# Designing a nanobody against a RecO N-terminal domain-containing protein

The target is a DNA replication/recombination mediator RecO N-terminal domain-containing protein from unclassified Verrucomicrobiota.

Target sequence: MGGEILADDITVLCRDLRGESSLYIEAFSGRLGALSLMKRISAKKTSALPDIFDDIEASLNPSSSGDLKFVGGFEIRRRRTAIASDYGAFEDAAAIAGVVRRNGRHIEDTARLSARLRRSLDAIDAGMPSPAVRLKFLYLLVRDEGYPVREDFFARLPEAEKRLFAVIVKTPSAELSDFKARSREMLEKFCRWISGATDIEE

Starting nanobody, numbered sequentially: QVQLVESGGGLVQPGGRLRLSCAASGFTISSAAMQWYRQSPGTERELVAAIYKSGGYTDYGDSVKGRFTISRDNAKTTVYLEMNSLKPEDTATYYCSAIRGPGLYWGRGTQVTVSS

In silico complex, binder last:
């Protein structure tokens, strides 16, 4: 019975209650990649359940068919509670998680994607400007997948916006607190370009 | 397997018009971002126009806005650049390019010269 899998690098991307007794989870592991998980819920247990943006450690049991795995034991290694206290931060964190959920099966370097996902969620949880964090995450993802960000998106920007984009992607997010609104505007332009020029599902 | 072949360049007087064509093969152009770039000797290539797959929106370099129009004919697998009110500063080699998957592809270019 060598079916049990132990993983300590799982990040929860979304969850959904299924009926009265089951929690469906989509997650991402640096070692295992994209995961579809089911956790049985007991009305008698008082322990916390995995939630969106958590990092967890878990034992996983494969199903008899398909990709679904059943969660046995788990531990919440990191809960990013501050994300929920700001609507814009929550939206940007959810957008980052959504990009990983929609694209993660097609990305070869899962360890790198997981590390970037966790760093981005940590930055947002720490109160860094979430539009800048999201823009950096998307920039790195799209560049690493080989898309011509410099040759197409960046090349078309007006000179002032070229400088803005360069500052946002090169400067540590902690130093970008005054750039939140301008980062949002640039992010919207970049997301439009991603949708039109790439196969990344933003 | 992806091939892009430009045509329609030539010599034209200032104020004149040209239509460039880019014949594409090896892929479906409606599912790709298609672009025109230009380059003069000693300069970097610059974007002239782009037509994108999502919603089919277009974009133009500032120096050609209002004078140039990009379009595509999916049945002929061809992208066009209509160039009006041409100026000497439009003199360049014009390249068709495509973004398809993570690939960026280029044609060989066609020369446009605007001179009295």
């Amino acid at each position: 019975m060598g079916g049990e899998i132990l993983a300590d690098d799982i990040t929860v991307l979304c969850r959904d209650l299924r009926g009265e007794s089951s929690l469906y989870i989509e997650a991402f592991s640096g070692r295992l990649g994209a995961l579809s998980l089911m956790k049985r819920i007991s009305a008698k247990k008082t322990s916390a359940l995995p939630d969106i943006f958590d990092d967890i450690e878990a034992s996983l049991n494969p199903s008899s068919s398909g990709d679904l795995k059943f969660v046995g034991g788990f531990e919440i290694r990191r809960r990013r509670t501050a994300i929920a206290s700001d609507y814009g931060a929550f939206e940007d964190a959810a957008a980052i998680a959504g990009v990983v959920r929609r694209n993660g099966r097609h990305i070869e370097d899962t360890a790198r994607l997981s590390a970037r996902l966790r760093r981005s969620l940590d930055a947002i949880d720490a109160g860094m400007p979430s539009p800048a964090v999201r823009l950096k995450f998307l920039y790195l993802l799209v560049r690493d997948e080989g898309y011509p960000v410099r040759e197409d998106f960046f090349a078309r920007l007006p000179e002032a916006e070229k400088r803005l984009f360069a500052v946002i992607v090169k400067t540590p997010s902690a130093e970008l607190s005054d750039f939140k609104a301008r980062s949002r505007e640039m992010l919207e332009k970049f997301c439009r370009w991603i949708s039109g020029a790439t196969d990344i599902e933003e | 397997q992806v091939q892009l072949v430009e045509s329609g360049g030539g010599l034209v007087q200032p104020g004149g018009r040209l239509r460039l064509s880019c014949a594409a093969s090896g892929f479906t152009i409606s599912s790709a971002a298609m672009q025109w770039y230009r380059q003069s000797p000693g300069t970097e290539r610059e974007l002239v126009a782009a037509i994108y797959k999502s919603g089919g929106y277009t974009d133009y370099g500032d120096s050609v806005k209002g004078r140039f129009t990009i379009s595509r004919d999916n049945a002929k697998t061809t992208v066009y650049l209509e160039m009006n009110s041409l100026k000497p500063e439009d003199t360049a080699t014009y390249y068709c390019s495509a973004i398809r998957g993570p690939g960026l592809y280029w044609g060989r270019g066609t020369q446009v010269t605007v001179s009295s």

Every structure and binding outcome described here is a computational prediction, not a measurement.

## 1. A33W

The binder's Ala33, in CDR1, rests against the target's helical Ala197. Given A33W, predicted binding drops. The variant cannot be placed reliably on the target, perhaps because the indole is too bulky for this spot.

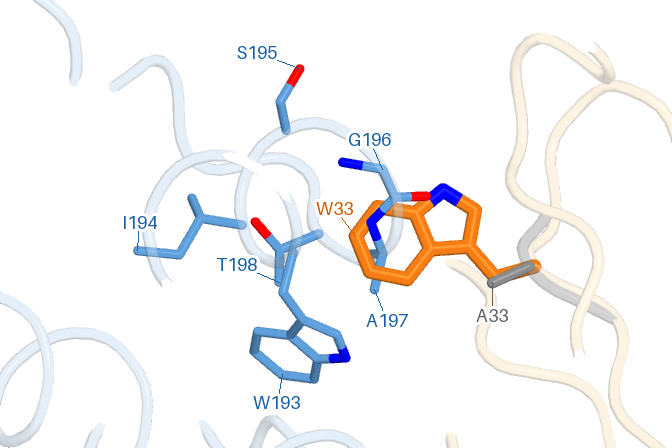
A33W, overlaid on the earlier pose near Gly196 and Ala197, with the old side chain gray, the new orange and target residues blue. Dashes in these pictures mark polar contacts in a single prediction; only those that persist from model to model count as bonds in the text.

## 2. I99P

The binder's Ile99, in CDR3, touches the target's Tyr147, Pro148, Asp152 and Ala197. With I99P, predicted affinity falls. No dependable pose emerges; proline probably sacrifices nonpolar reach while constraining the backbone.

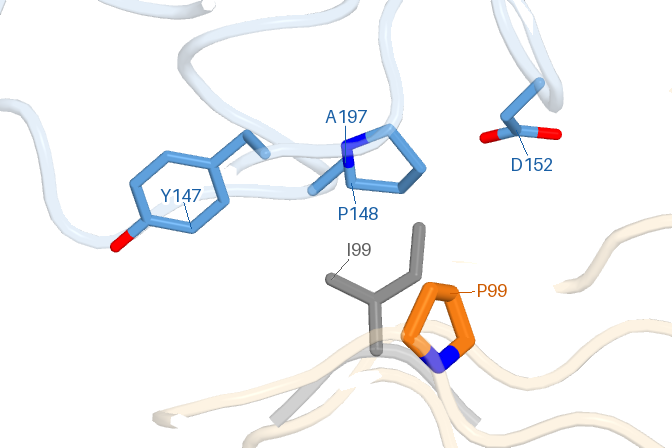
I99P, overlaid on the earlier pose beside Tyr147, Pro148, Asp152 and Ala197.

## 3. D59H

The binder's Asp59, in CDR2, forms a salt bridge with the target's Arg156. D59H yields a binder predicted to grip less firmly than the incumbent, still the starting design. Its placement is uncertain, plausibly because histidine offers the arginine no negative charge.

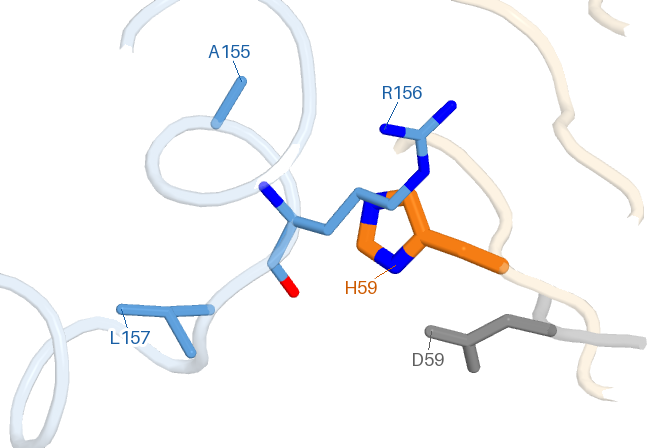
D59H beside the target's Arg156.

## 4. Y57F, I99K and L104K

Consider Y57F, I99K and L104K together. The binder's Tyr57 lies against the target's Arg192, while Ile99 and Leu104 both touch its Pro148. Relative to the incumbent, predicted affinity is lowered, and the pose is unresolved. Lysines may suit nonpolar contacts poorly, but no single edit can be blamed.

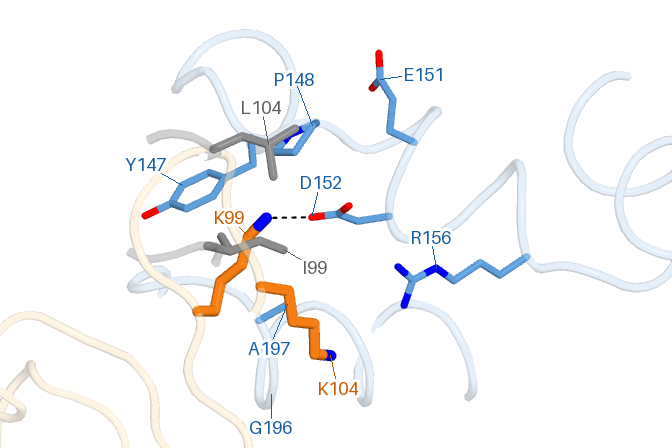
I99K and L104K near Pro148, Glu151 and Asp152.

## 5. A33L

A33L enlarges the binder's alanine facing the target's Ala197. All told, the variant is predicted to bind more strongly, and it becomes the incumbent.

Leu33 keeps that contact, while the binder's Tyr52 trades its contact with Ala197 for one with Arg192. Leucine probably fills space that alanine leaves empty, without tryptophan's rigid bulk.

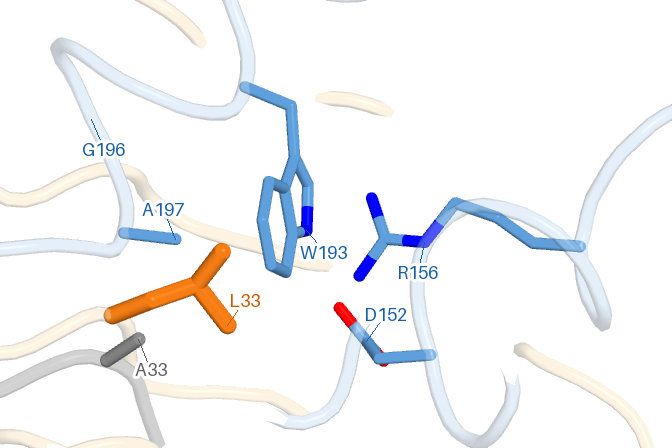
A33L near Trp193, Gly196 and Ala197.

## 6. G101A

The binder's Gly101, in CDR3, only grazes the target's Tyr147 and Asp199. The predicted effect of G101A on binding is strongly unfavorable, and no reliable pose remains. Such faint contacts do not explain the loss; the loop may need glycine's backbone freedom or its small size.

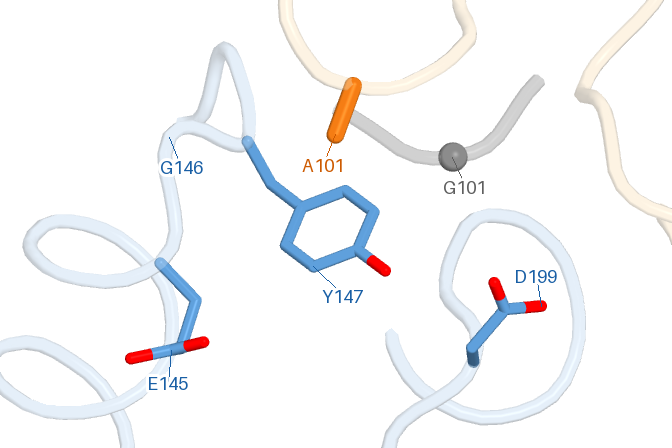
G101A near Tyr147 and Asp199.

## 7. P102K

The binder's Pro102 sits against Gly146 in a target loop. Given P102K, predicted binding rises sharply, and the edit is carried forward.

Lys102 lies along Glu145, Gly146 and Tyr147, forming a salt bridge with Glu145 and a hydrogen bond to its backbone. The binder's Ile99 also gains contact with Trp193, and Leu104 with Glu151. Lysine's length and positive charge probably let it engage an acid that proline cannot reach.

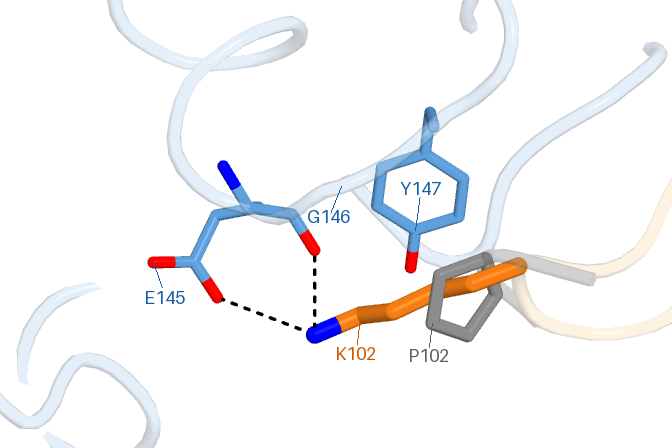
P102K beside Glu145, Gly146 and Tyr147.

## 8. I99L

The binder's Ile99 now touches the target's Pro148, Asp152, Trp193 and Ala197. With I99L, predicted affinity stays about where it was, so the incumbent stands.

Leu99 keeps all but Asp152. The binder's Tyr37 loses its hydrogen bond to Asp152, and Leu104 leaves Pro148. Either isomer apparently covers this largely nonpolar patch adequately.

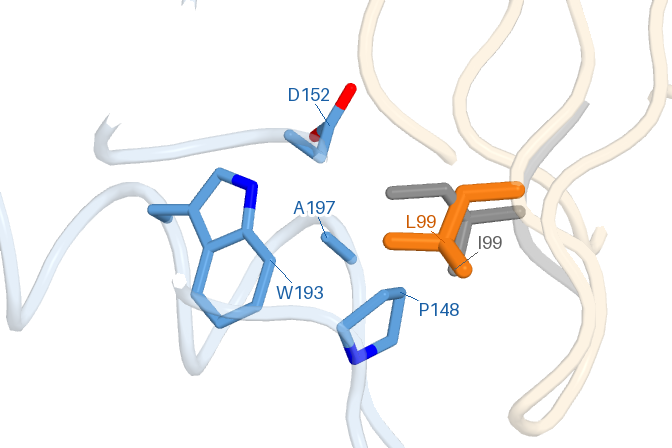
I99L among Pro148, Asp152, Trp193 and Ala197.

## 9. Y52F, Y57R and G101R

The binder's Tyr52 hydrogen-bonds to the target's Arg156 and touches Arg192, Trp193 and Gly196. Tyr57 also meets Arg192, and Gly101 skims Tyr147, Ala197 and Asp199. Combining Y52F, Y57R and G101R yields a binder predicted to grip far less firmly than the incumbent.

The model finds no convincing arrangement. A missing hydroxyl, repulsion between arginines and the loss of glycine could each contribute.

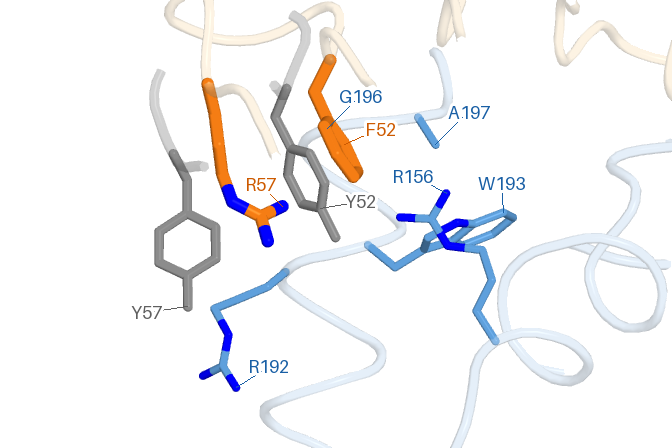
Y52F and Y57R near Arg156, Arg192 and Trp193.

## 10. Y52H

Consider Y52H, which replaces the binder's tyrosine that hydrogen-bonds to the target's Arg156. Relative to the incumbent, predicted affinity is lowered.

His52 still touches Arg192 and Gly196 but loses the hydrogen bond and the Trp193 contact. The shorter side chain probably gives up useful reach in this setting.

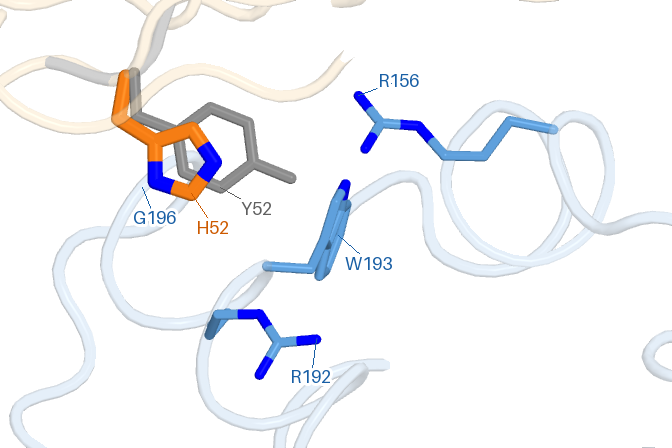
Y52H among Arg156, Arg192, Trp193 and Gly196.

## 11. Q35E, Y57E and I99L

The binder's Gln35 hydrogen-bonds to the target's Asp152 and Arg156, Tyr57 leans on Arg192, and Ile99 covers the patch around Pro148. All told, the variant with Q35E, Y57E and I99L is predicted to bind more strongly, and all three edits are kept.

Glu35 forms a salt bridge with Arg156, despite lying near the similarly charged Asp152. Glu57 pairs with Arg192, as Asp59 now does too. Leu99 touches Pro148 and Trp193, while Tyr52 loses Arg192 and Leu104 loses Pro148. Since I99L alone changed little, charge pairing with the helical arginines is the likely benefit, though neither glutamate is tested separately.

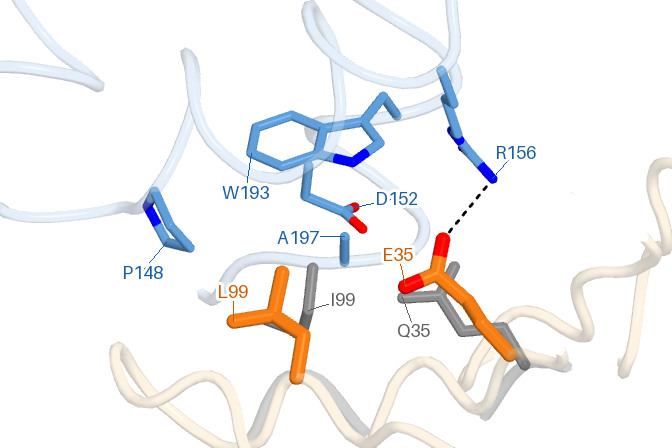
Q35E and I99L near Pro148, Asp152, Arg156 and Trp193.

## 12. I29V, Y52H and R100W

The binder's Ile29 and Arg100 make no lasting contact with the target, whereas Tyr52 hydrogen-bonds to Arg156 and touches Trp193 and Gly196. The predicted effect of I29V, Y52H and R100W together is favorable, making this design the incumbent.

Val29 and Trp100 likewise hold no persistent contacts, and His52 touches Arg192 and Gly196. The binder's Lys53 gains contact with Ala197 and Thr198, and Leu99 with Asp152. Because Y52H alone was unfavorable earlier, its companions or the newly acidic surroundings may matter; the contacts do not settle which.

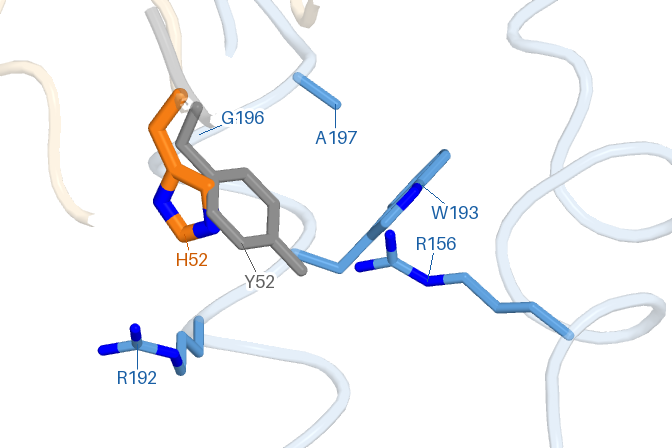
Y52H near Arg156, Arg192 and Gly196.

## 13. D59S

The binder's Asp59 now forms salt bridges with the target's Arg156 and Arg192. Given D59S, predicted binding drops steeply.

Ser59 keeps no stable hold on the target. The binder's Thr58 also loses a backbone hydrogen bond to Arg192, and Lys53 its packing against Ala197 and Thr198. As D59H also suggests, the negative charge probably anchors this part of CDR2.

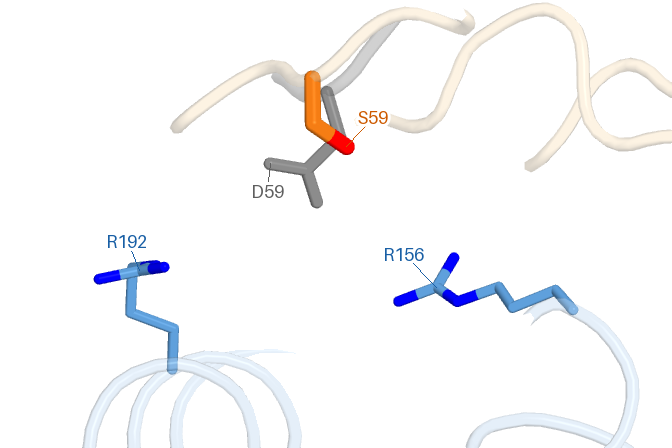
D59S beside Arg156 and Arg192.

## 14. L33Q, L99H and G101A

The binder's Leu33 touches the target's Ala197, Leu99 meets Pro148, Asp152 and Trp193, and Gly101 brushes Tyr147 and Ala197. With L33Q, L99H and G101A, predicted affinity falls a long way, leaving no trustworthy pose. Polar replacements for the leucines may hurt, but G101A alone produced a large loss earlier and could suffice.

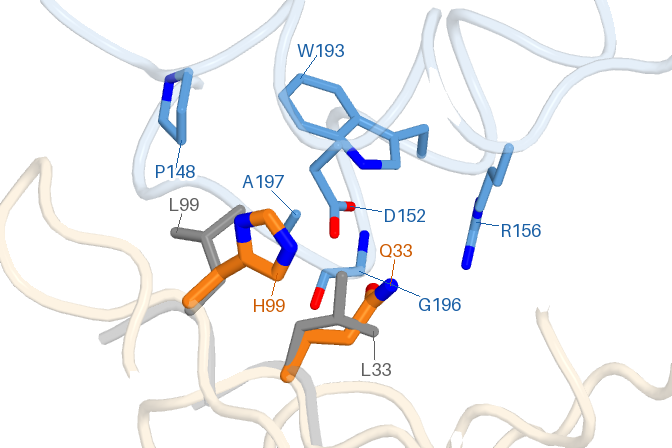
L33Q and L99H, overlaid on the earlier pose near Pro148, Trp193 and Ala197.

## 15. L33T, E57D and D59G

The binder's Leu33 covers the target's Ala197, Glu57 pairs with Arg192, and Asp59 bridges Arg156 and Arg192. Combining L33T, E57D and D59G yields a binder predicted to grip much less firmly than the incumbent.

Its position on the target is undetermined. Every side chain shortens, and losing the charge at 59 is a likely contributor, given D59S.

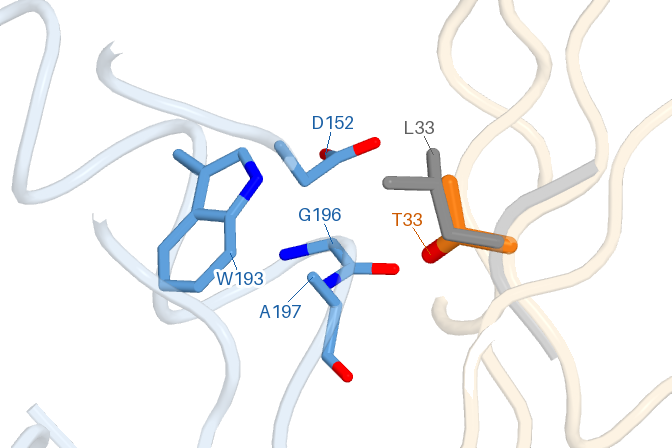
L33T, overlaid on the earlier pose near Trp193, Gly196 and Ala197.

## 16. E35F, H52F and L104E

Consider E35F, H52F and L104E. The binder's Glu35 pairs with the target's Arg156, His52 touches Arg192 and Gly196, and Leu104 lies against Glu151. Relative to the incumbent, predicted affinity is greatly lowered.

No credible pose appears. Removing the salt bridge and placing an acid beside Glu151 are plausible costs, although the edits cannot be separated.

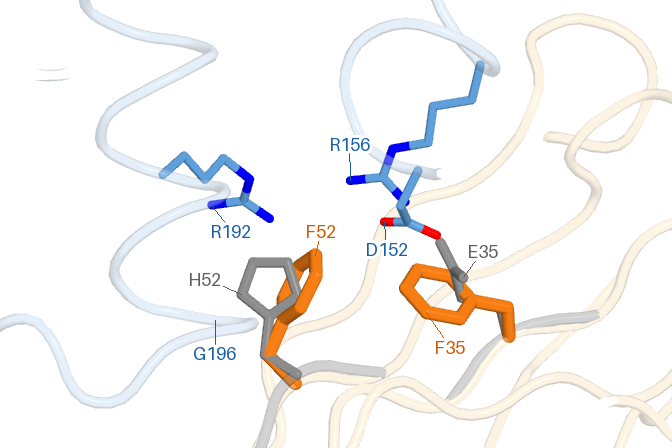
E35F and H52F, overlaid on the earlier pose near Asp152, Arg156 and Arg192.

## 17. H52Y, G101K and K102P

The binder's His52 meets the target's Arg192 and Gly196, Gly101 lightly touches Tyr147 and Ala197, and Lys102 holds Glu145. All told, the variant with H52Y, G101K and K102P is predicted to bind far more weakly.

Tyr52 regains its hydrogen bond to Arg156, but Lys101 merely grazes Asp199, and Pro102 touches only Gly146 and Tyr147. Leu99 gains Ala197, while Tyr37 loses its bond to Asp152 and Lys53 its packing against Ala197 and Thr198. Losing both the Glu145 pairing and the glycine probably outweighs any gain.

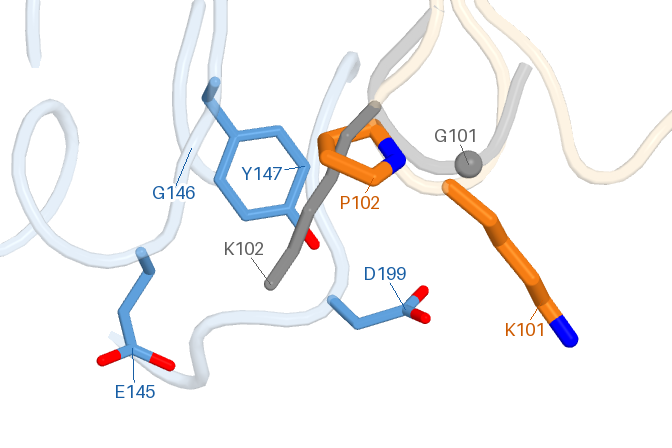
G101K and K102P near Glu145, Gly146, Tyr147 and Asp199.

## 18. D59F, L99K and G101P

The binder's Asp59 pairs with the target's Arg156 and Arg192, Leu99 contacts Pro148, Asp152 and Trp193, and Gly101 skims Tyr147 and Ala197. The predicted effect of D59F, L99K and G101P is strongly unfavorable, and the pose is indeterminate. Lost charge pairing, a charge on a largely nonpolar patch and a stiffened loop may all contribute.

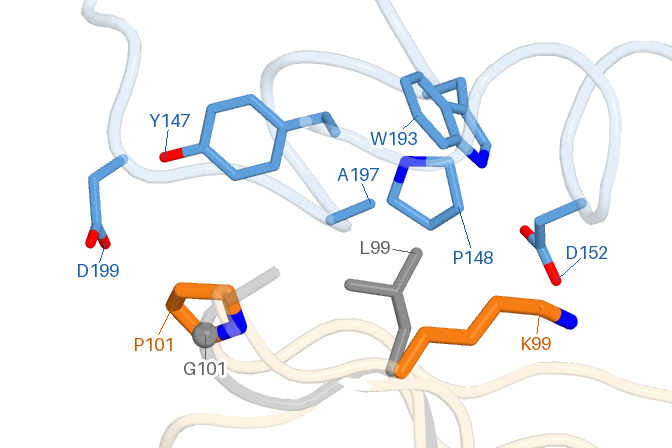
L99K and G101P, overlaid on the earlier pose near Tyr147, Pro148 and Trp193.

## What the target wants from a binder

Design 12 is the overall best, with a confidently modelled interface and far stronger predicted binding than the start. It carries I29V, A33L, Q35E, Y52H, Y57E, I99L, R100W and P102K.

Final sequence: QVQLVESGGGLVQPGGRLRLSCAASGFTVSSALMEWYRQSPGTERELVAAIHKSGGETDYGDSVKGRFTISRDNAKTTVYLEMNSLKPEDTATYYCSALWGKGLYWGRGTQVTVSS

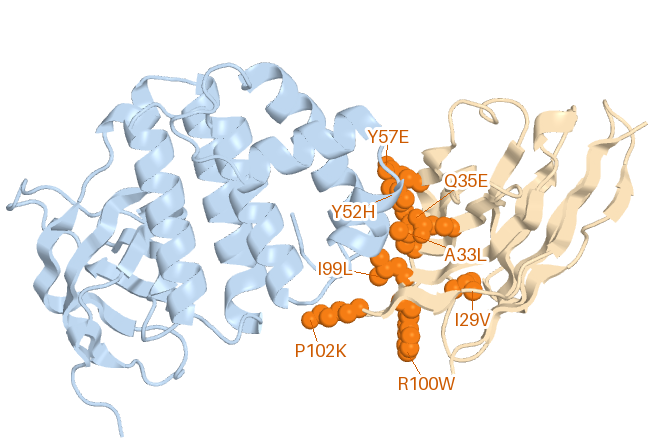
The final complex, with the target pale blue, the binder pale orange and side chains that differ from the start as orange spheres.

The predictions favor charges matched to the target: lysine at binder position 102 for Glu145, and acids facing Arg156 and Arg192. Asp59 has the clearest support among those acids, while Glu35 and Glu57 are supported only jointly.

They also favor medium-sized aliphatic side chains, with leucine at 33 against Ala197 and leucine or isoleucine at 99 against Pro148 and Trp193. The choice between tyrosine and histidine at 52 appears to depend on context.

Several binder residues contribute contacts but are never varied. Lys53 hydrogen-bonds to the target's backbone at Gly196 and Thr198 and pairs with Asp199, Tyr37 bonds to Asp152, Leu47 rests on Arg156, and the Thr58 backbone bonds to Arg192.

The predictions argue against tryptophan at 33, proline at 99, removing the charge at 59 or 102, and replacing Gly101, which seems to matter despite its faint contact with the target.